# Mutations in a minibinder against a hemerythrin HHE cation-binding protein

The target is a hemerythrin HHE cation-binding protein from Pseudomonadota.

Target sequence: MKRSPVLLTLSREHHRALVLALRIARCHDGAGQAALRHSVPRIFRDELVPHFQEEEQGVLPQLVMAGESALVQRTLEEHRQMRDLVARLESGDLSSLKPFAILLKAHIQFEERELFATAQAVLPSHYLDQHD

Starting binder sequence: QEQQELEDEAEDNMQMIKLMIIAINQLIKKLKKAKKKGGGKDKRKEIRSLKRKIANVIIQLINAIKNLREIMKKLKKQ

A model of the two together, with the target as the first chain:
């Protein structure tokens, strides 16, 4: 089933986020992790935070209107958890790198398989067919 | 650790309240637009549906506010 423009835009942004998660998961040396300590928060701020904001201002309120508040609550919890892990990384806690990568990958899978699938099924076509 | 869990619950609850307010405002805008278009059975059904959705989200909002108050009471007892 082809996804509507609103969801397709969000899905395309997920590809870069999955690449980031893979980079973190494949990094095992201290020098690489020290570099990721600086690059991950920058990428998070520049790419993921705007992606989360787009969801929180658009599709998530629409899902609340449609009665899907449980899915919305999980999405918001995972967004907060990722913000918390990035804040720990910025403070120097490199042990947050692997949990962040695991959560980011799992979060994208949840959004693609459950959140966006539900949005495509229950949200009105006039919302889903919008283009930005 | 348990303090952090309460703070996390409060933040999640507050974000959900913010989204419910956004949803209510958007539904109210839709309701006002539907009322300006006037009669017909389809428009009356749309108005009833919008009113039901607004009421449902308001009930959820009231419950979320009550839950946040309980979380804040627990945080004060720490």
């Amino acid at each position: 089933m082809k996804r509507s423009p609103v969801l397709l835009t969000l899905s395309r942004e997920h590809h870069r986020a999955l690449v980031l998660a893979l980079r973190i998961a494949r990094c095992h040396d201290g020098a690489g992790q020290a570099a990721l300590r600086h690059s991950v928060p920058r990428i998070f701020r520049d790419e993921l935070v705007p992606h989360f904001q787009e969801e929180e201002q658009g599709v998530l309120p629409q899902l609340v209107m449609a009665g899907e508040s449980a899915l919305v609550q999980r999405t918001l919890e995972e967004h907060r958890q990722m913000r918390d892990l990035v804040a720990r990384l910025e403070s120097g806690d490199l042990s947050s790198l692997k949990p962040f990568a695991i959560l980011l990958k799992a979060h994208i899978q949840f959004e693609e398989r459950e959140l966006f699938a539900t949005a495509q099924a229950v949200l009105p076509s006039h919302y889903l067919d919008q283009h930005d | 650790q348990e303090q952090q869990e309460l703070e996390d619950e409060a933040e999640d609850n507050m974000q959900m309240i913010k989204l419910m307010i956004i949803a209510i405002n958007q539904l109210i805008k839709k309701l006002k637009k539907a009322k300006k278009k006037g009669g017909g059975k389809d428009k009356r059904k749309e108005i009833r549906s919008l009113k039901r959705k607004i009421a449902n989200v308001i009930i959820q909002l009231i419950n979320a506010i009550k839950n946040l108050r309980e979380i804040m009471k627990k945080l004060k007892k720490q």

All structures and binding effects described here are predicted by computation, and none has been measured.

## D8->G and N56->R

The starting binder is the first working design. Its D8, in helix 1, forms a salt bridge with target R80 near the like-charged D84, while N56, in helix 2, has no steady target contact. The candidate is predicted to be about as able to bind and is not kept. The G8 backbone hydrogen-bonds to target R80, and R56 to the backbone of target M65. These bonds may offset the lost salt bridge.

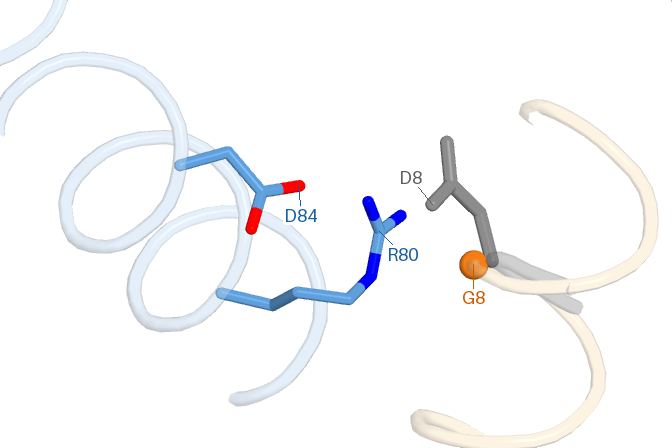
D8->G beside target R80 and D84, with the old side chain in gray, the new residue in orange and target residues in blue. These views use one predicted model apiece and draw its polar contacts as dashes; a bond that most other predictions lack is treated as absent in the text.

## Q15->I, K30->E and V57->E

Binder Q15 hydrogen-bonds to target R83, K30 grazes target Q62 and H126, and V57 rests against target V64. Together the mutations are computed to be strongly destabilizing for binding. No reliable complex emerges, although placing a charge against nonpolar target V64 is one plausible cost.

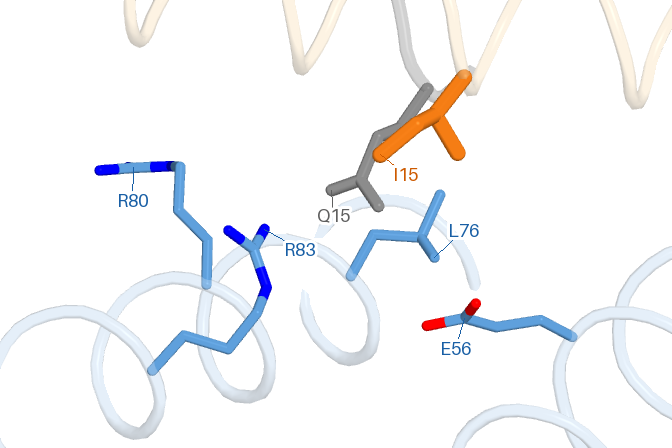
Q15->I with target E56, L76, R80 and R83.

## M16->L and L27->W

Binder M16 lies against target S69 and V72, and L27 against target M65. The prediction classes this candidate as sharply affinity-reducing. Its placement is uncertain; either branched leucine or bulky tryptophan might fit poorly.

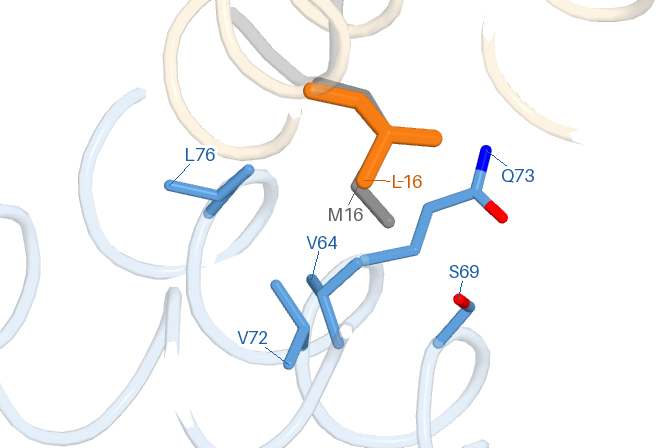
M16->L with target S69, V72, Q73 and L76.

## Q15->L, L19->E and A23->G

Binder Q15 bonds to target R83, L19 sits among target E56, L60, P61 and L76, and A23 meets target V64 and M65. The mutations are expected to weaken binding greatly. No dependable arrangement is found, but E19 would probably bury a charge in a mostly hydrophobic patch beside acidic target E56.

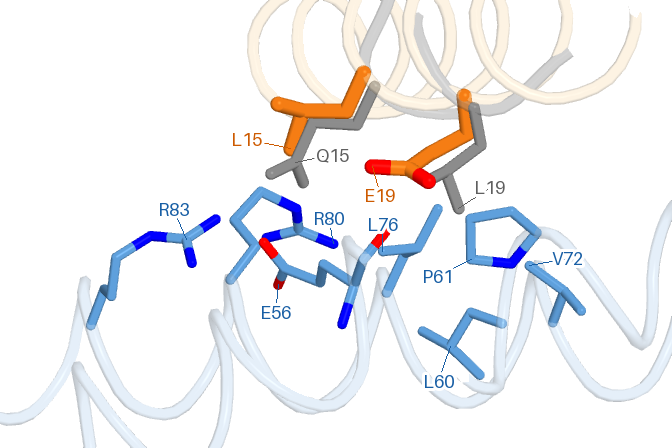
L19->E and Q15->L, overlaid on the working design's pose, with target E56, L60, P61, L76 and R83.

## D12->E and Q26->V

Binder D12 lies against target E77 and forms a salt bridge with target R80. Q26 hydrogen-bonds to target Q62 and touches target M65. Against the working design, the candidate is predicted to be a far poorer binder. Its contacts cannot be assigned, but valine lacks glutamine's hydrogen-bonding amide, and a longer acid might crowd target E77.

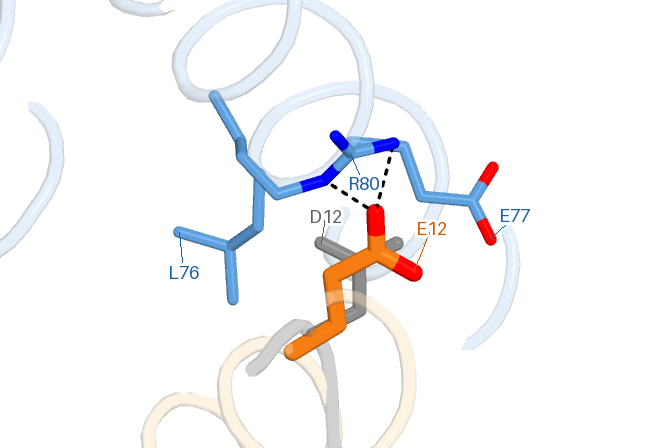
D12->E with target L76, E77 and R80.

## D8->G

This candidate changes only binder D8, a salt-bridge partner of target R80. The predicted effect is that binding gets neither stronger nor weaker, and the starting binder remains the working design. G8 again bonds to target R80 through its backbone, and binder Q15 gains contact with target L76. Relief of repulsion from target D84 may balance the lost attraction.

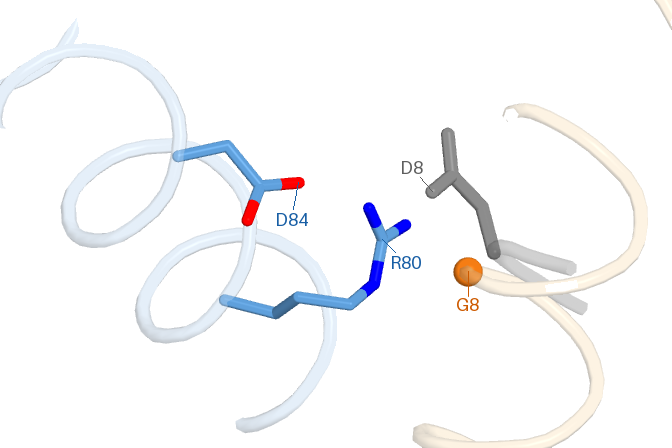
D8->G with target R80 and D84.

## Q15->A and Q60->E

Binder Q15 hydrogen-bonds to target R83, and Q60, in helix 2, to target S69. The candidate is modelled as better able to bind and becomes the working design. A15 only brushes target L76, E60 retains the bond to target S69, and binder M16 gains contact with target Q73. A carboxylate may accept serine's hydrogen bond more strongly, although neither mutation is tested alone.

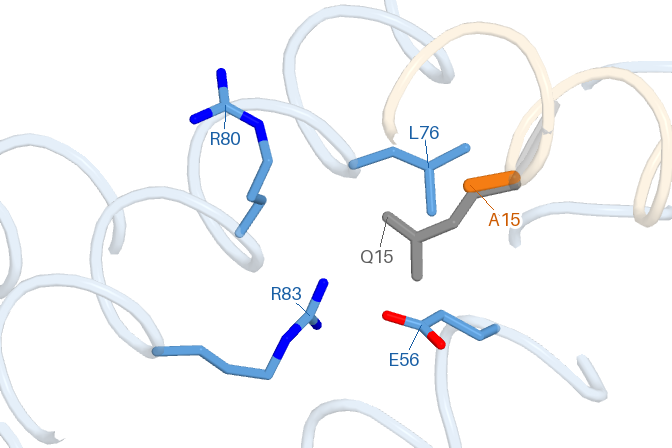
Q15->A with target E56, L76, R80 and R83.

## E11->K and A23->G

Binder E11 touches target R80 and forms a salt bridge with target R83, while A23 fits against target V64 and M65. The computed verdict is that the pair destabilizes binding. K11 still touches target R80 but loses the salt bridge, G23 scarcely reaches target M65, and binder V57 separates from target V64. Both a positive charge near arginines and the loss of a helix-favoring methyl group could contribute.

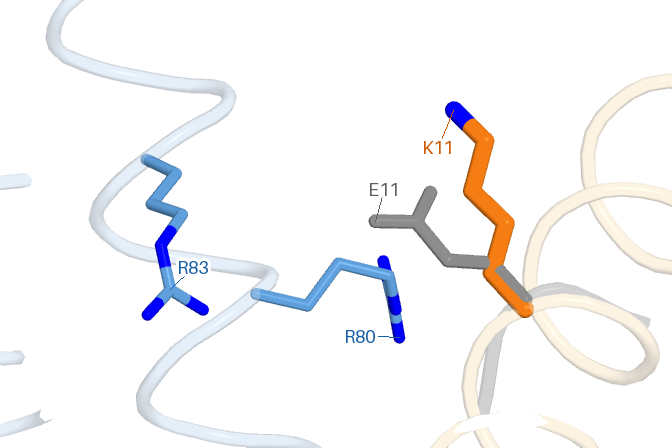
E11->K with target R80 and R83.

## D8->Y, K53->L and E60->N

Binder D8 pairs with target R80, K53 grazes target M65, and E60 bonds to target S69. The candidate is predicted to be strongly affinity-reducing. Y8 leans on target R80 without a salt bridge, L53 stays marginal, and N60 has no steady partner. Binder A23 gains target P61, but it and V57 lose target V64, and M16 loses target S69. Asparagine may be too short to secure helix 2, though the other mutations could share the cost.

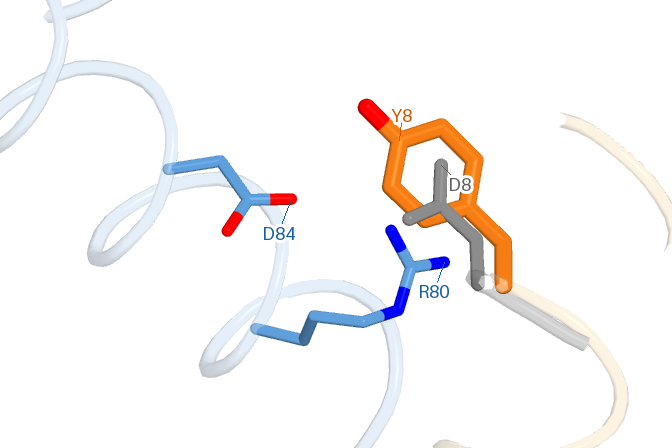
D8->Y with target R80 and D84.

## V57->L

Binder V57 rests against target V64. V57->L is expected to weaken binding. L57 keeps that contact and binder K30 settles against target M65, so the contacts do not explain the decline. The larger side chain may simply fit less well.

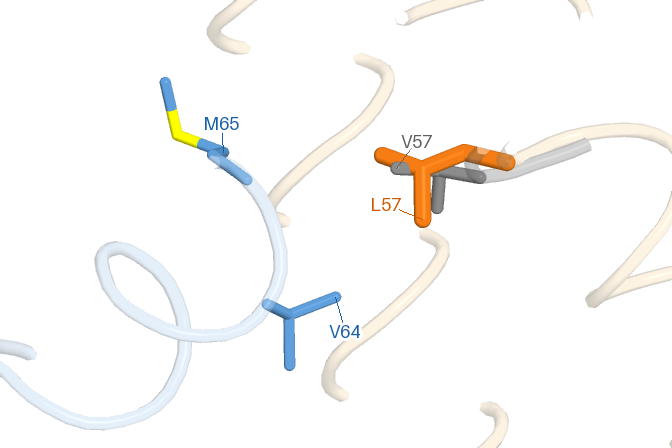
V57->L with target V64 and M65.

## A15->L and E60->R

Binder A15 brushes target L76, and E60 bonds to target S69. Compared with the working design, the candidate is predicted to bind far more poorly. L15 only skims target L76 and R83. R60 bonds to target S69 and the backbone of target V64, yet binder M16 and V57 lose their respective contacts with those residues. The larger side chains may disturb packing that an extra hydrogen bond cannot replace.

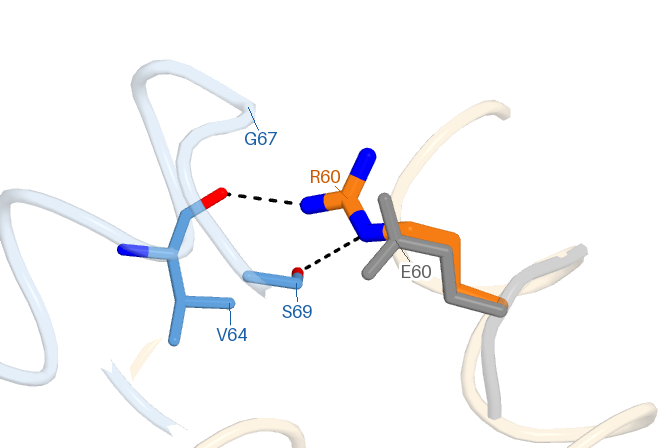
E60->R with target V64, G67 and S69.

## A23->F

Binder A23 sits against target V64 and M65. The expected effect of A23->F is that binding gets much weaker. No trustworthy complex results from this single mutation, suggesting that the helix lies too close to the target here to admit an aromatic ring.

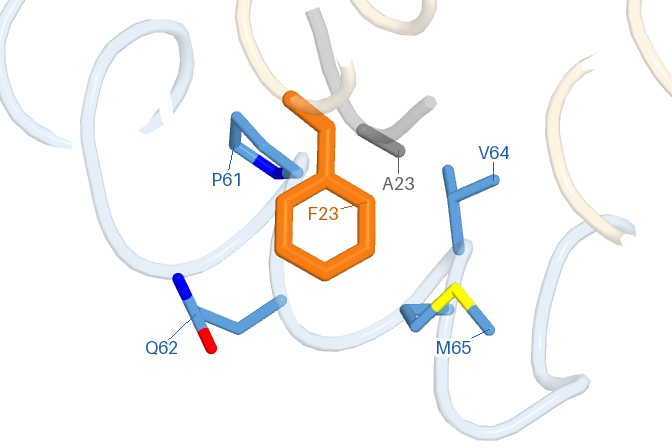
A23->F with target P61, Q62, V64 and M65.

## A15->V, A23->L and Q26->A

Binder A15 grazes target L76, A23 meets target V64 and M65, and Q26 engages target Q62 and M65. The candidate is modelled as far less able to bind. Its position on the target is unresolved. Crowding at binder position 23 would agree with the phenylalanine result, but removing the Q26 amide or enlarging A15 may also matter.

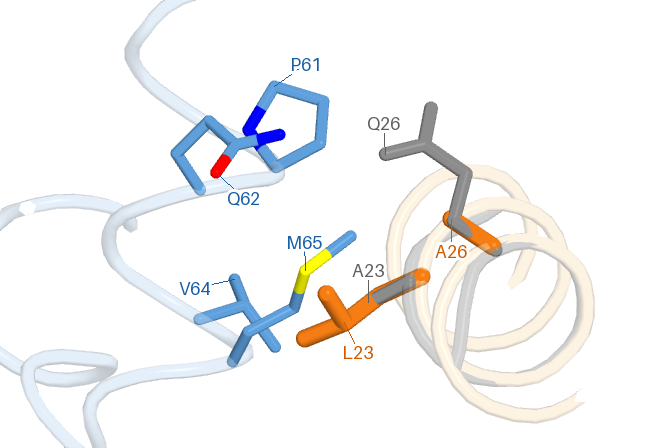
A23->L and Q26->A, overlaid on the working design's pose, with target P61, Q62, V64 and M65.

## N56->R

Binder N56 makes no lasting target contact. N56->R is computed to stabilize binding and joins A15 and E60 in the working design. R56 hydrogen-bonds to the backbone of target V64 and M65, and binder A15 now rests on target L76. Arginine probably reaches carbonyls exposed near the end of that target helix. Its earlier pairing with D8->G bonds only to target M65 and brings no predicted gain, so the benefit appears to depend on the surrounding sequence.

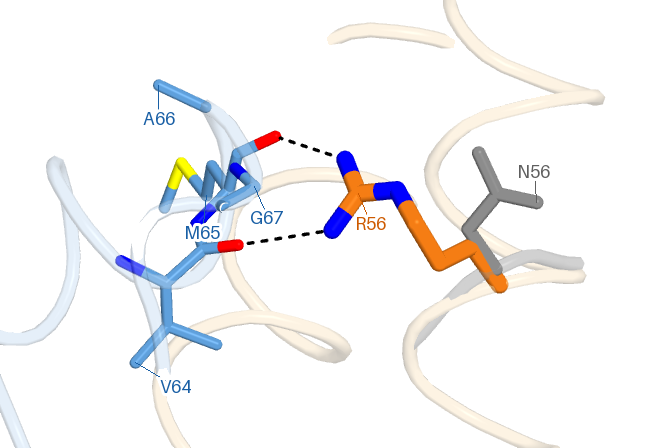
N56->R with target V64, M65, A66 and G67.

## A15->Q and K30->M

Binder A15 contacts target L76, while K30 lightly touches target Q62, M65 and H126. The prediction classes the candidate as roughly affinity-neutral, and it is not kept. Q15 only skims target E56 and L76, whereas M30 lies against target M65. The changes may cancel, or both may matter little.

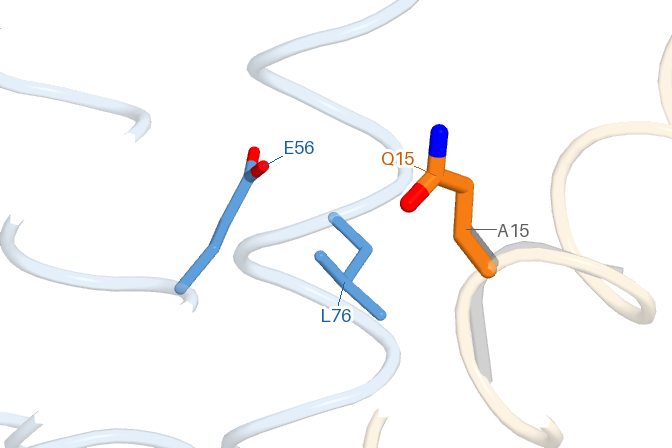
A15->Q with target E56 and L76.

## E11->D

Binder E11 touches target R80 and pairs with target R83, close to target D84. E11->D is expected to leave binding about as it is, and the working design stands. D11 hardly reaches target R80, the salt bridge disappears, and binder A15 loses its packing against target L76. The bridge may be worth little once repulsion from target D84 is counted.

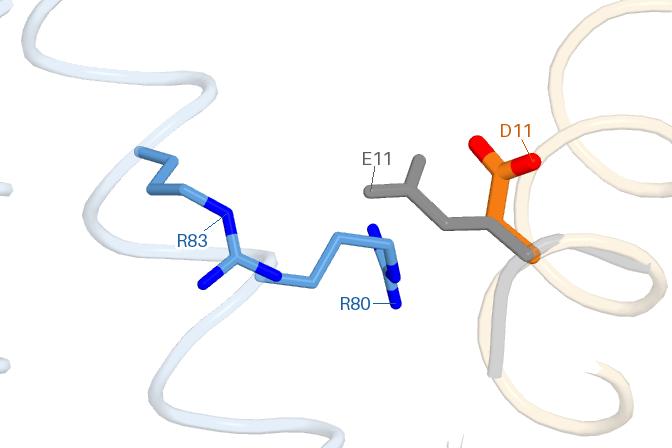
E11->D with target R80 and R83.

## L27->I, K30->A and R56->W

Binder L27 contacts target M65, K30 grazes the same area, and R56 bonds to the backbone of target V64 and M65. Against the working design, the candidate is predicted to be a poorer binder. I27 keeps its contact, A30 has no steady one, and W56 lies against target V64 and G67 without the hydrogen bonds. Binder A23 and V57 lose target V64, and M16 loses target S69. The ring may displace neighboring contacts, though its effect is not isolated.

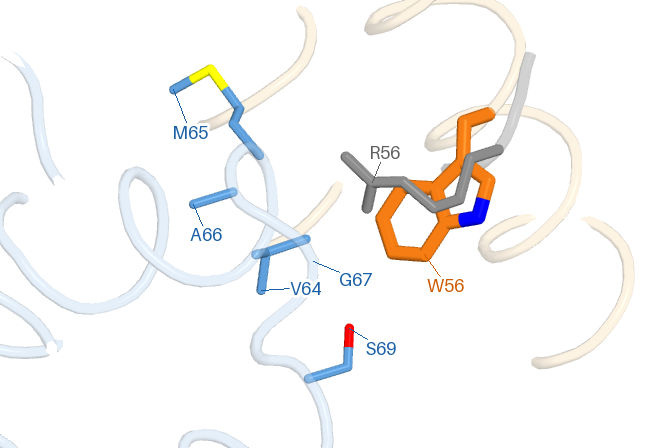
R56->W with target V64, M65, A66, G67 and S69.

## K18->R, L19->V and I58->T

Binder L19 contacts target E56, L60, P61 and L76, while K18 and I58 have no steady target partners. The predicted effect is that binding gets stronger, and all three mutations are kept. V19 retains the hydrophobic contacts but leaves target E56, binder I22 gains target Q57, and A23 gains target P61. R18 and T58 still lack steady contacts. The smaller valine may let helix 1 settle closer, although indirect effects of the other mutations remain possible.

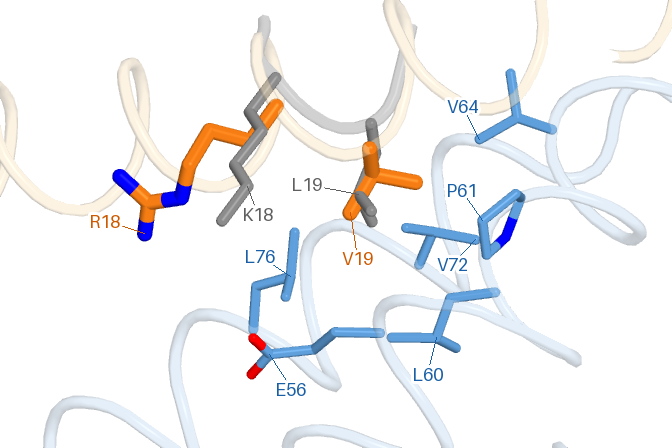
L19->V and K18->R with target E56, L60, P61 and L76.

## Final design

The best design carries Q15->A, K18->R, L19->V, N56->R, I58->T and Q60->E. It is predicted to bind far better than the starting binder, with a confidently modelled interface.

Final binder sequence: QEQQELEDEAEDNMAMIRVMIIAINQLIKKLKKAKKKGGGKDKRKEIRSLKRKIARVTIELINAIKNLREIMKKLKKQ

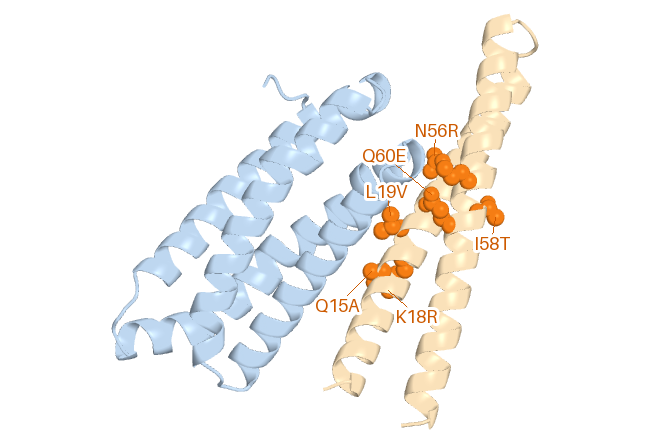
The final complex, with the target in pale blue, the binder in pale orange and side chains that differ from the start as orange spheres.

## What the predictions favor

The predictions favor a closely fitting nonpolar face over target L60, P61, V64, M65, V72 and L76. Binder M16, V19, I22, A23, L27 and V57 supply it. The clearest size preferences are alanine over phenylalanine at position 23 and valine over leucine at 57.

Around that face, the favored binder offers hydrogen bonds from Q26 to target Q62, E60 to target S69, and R56 to the backbone of target V64 and M65. Acidic binder residues 8, 11 and 12 face target R80 and R83, although the salt bridge at either 8 or 11 can be lost at little predicted cost. Binder positions 15 and 30 appear to tolerate some variation.

The predictions argue most directly against added bulk at binder positions 23 and 57. With less certainty, because the mutations come in combinations, they also disfavor acids at 19 or 57, lysine at 11, larger hydrophobic residues at 15, glycine at 23, loss of the amide at 26, tryptophan at 27 or 56, and asparagine or arginine at 60.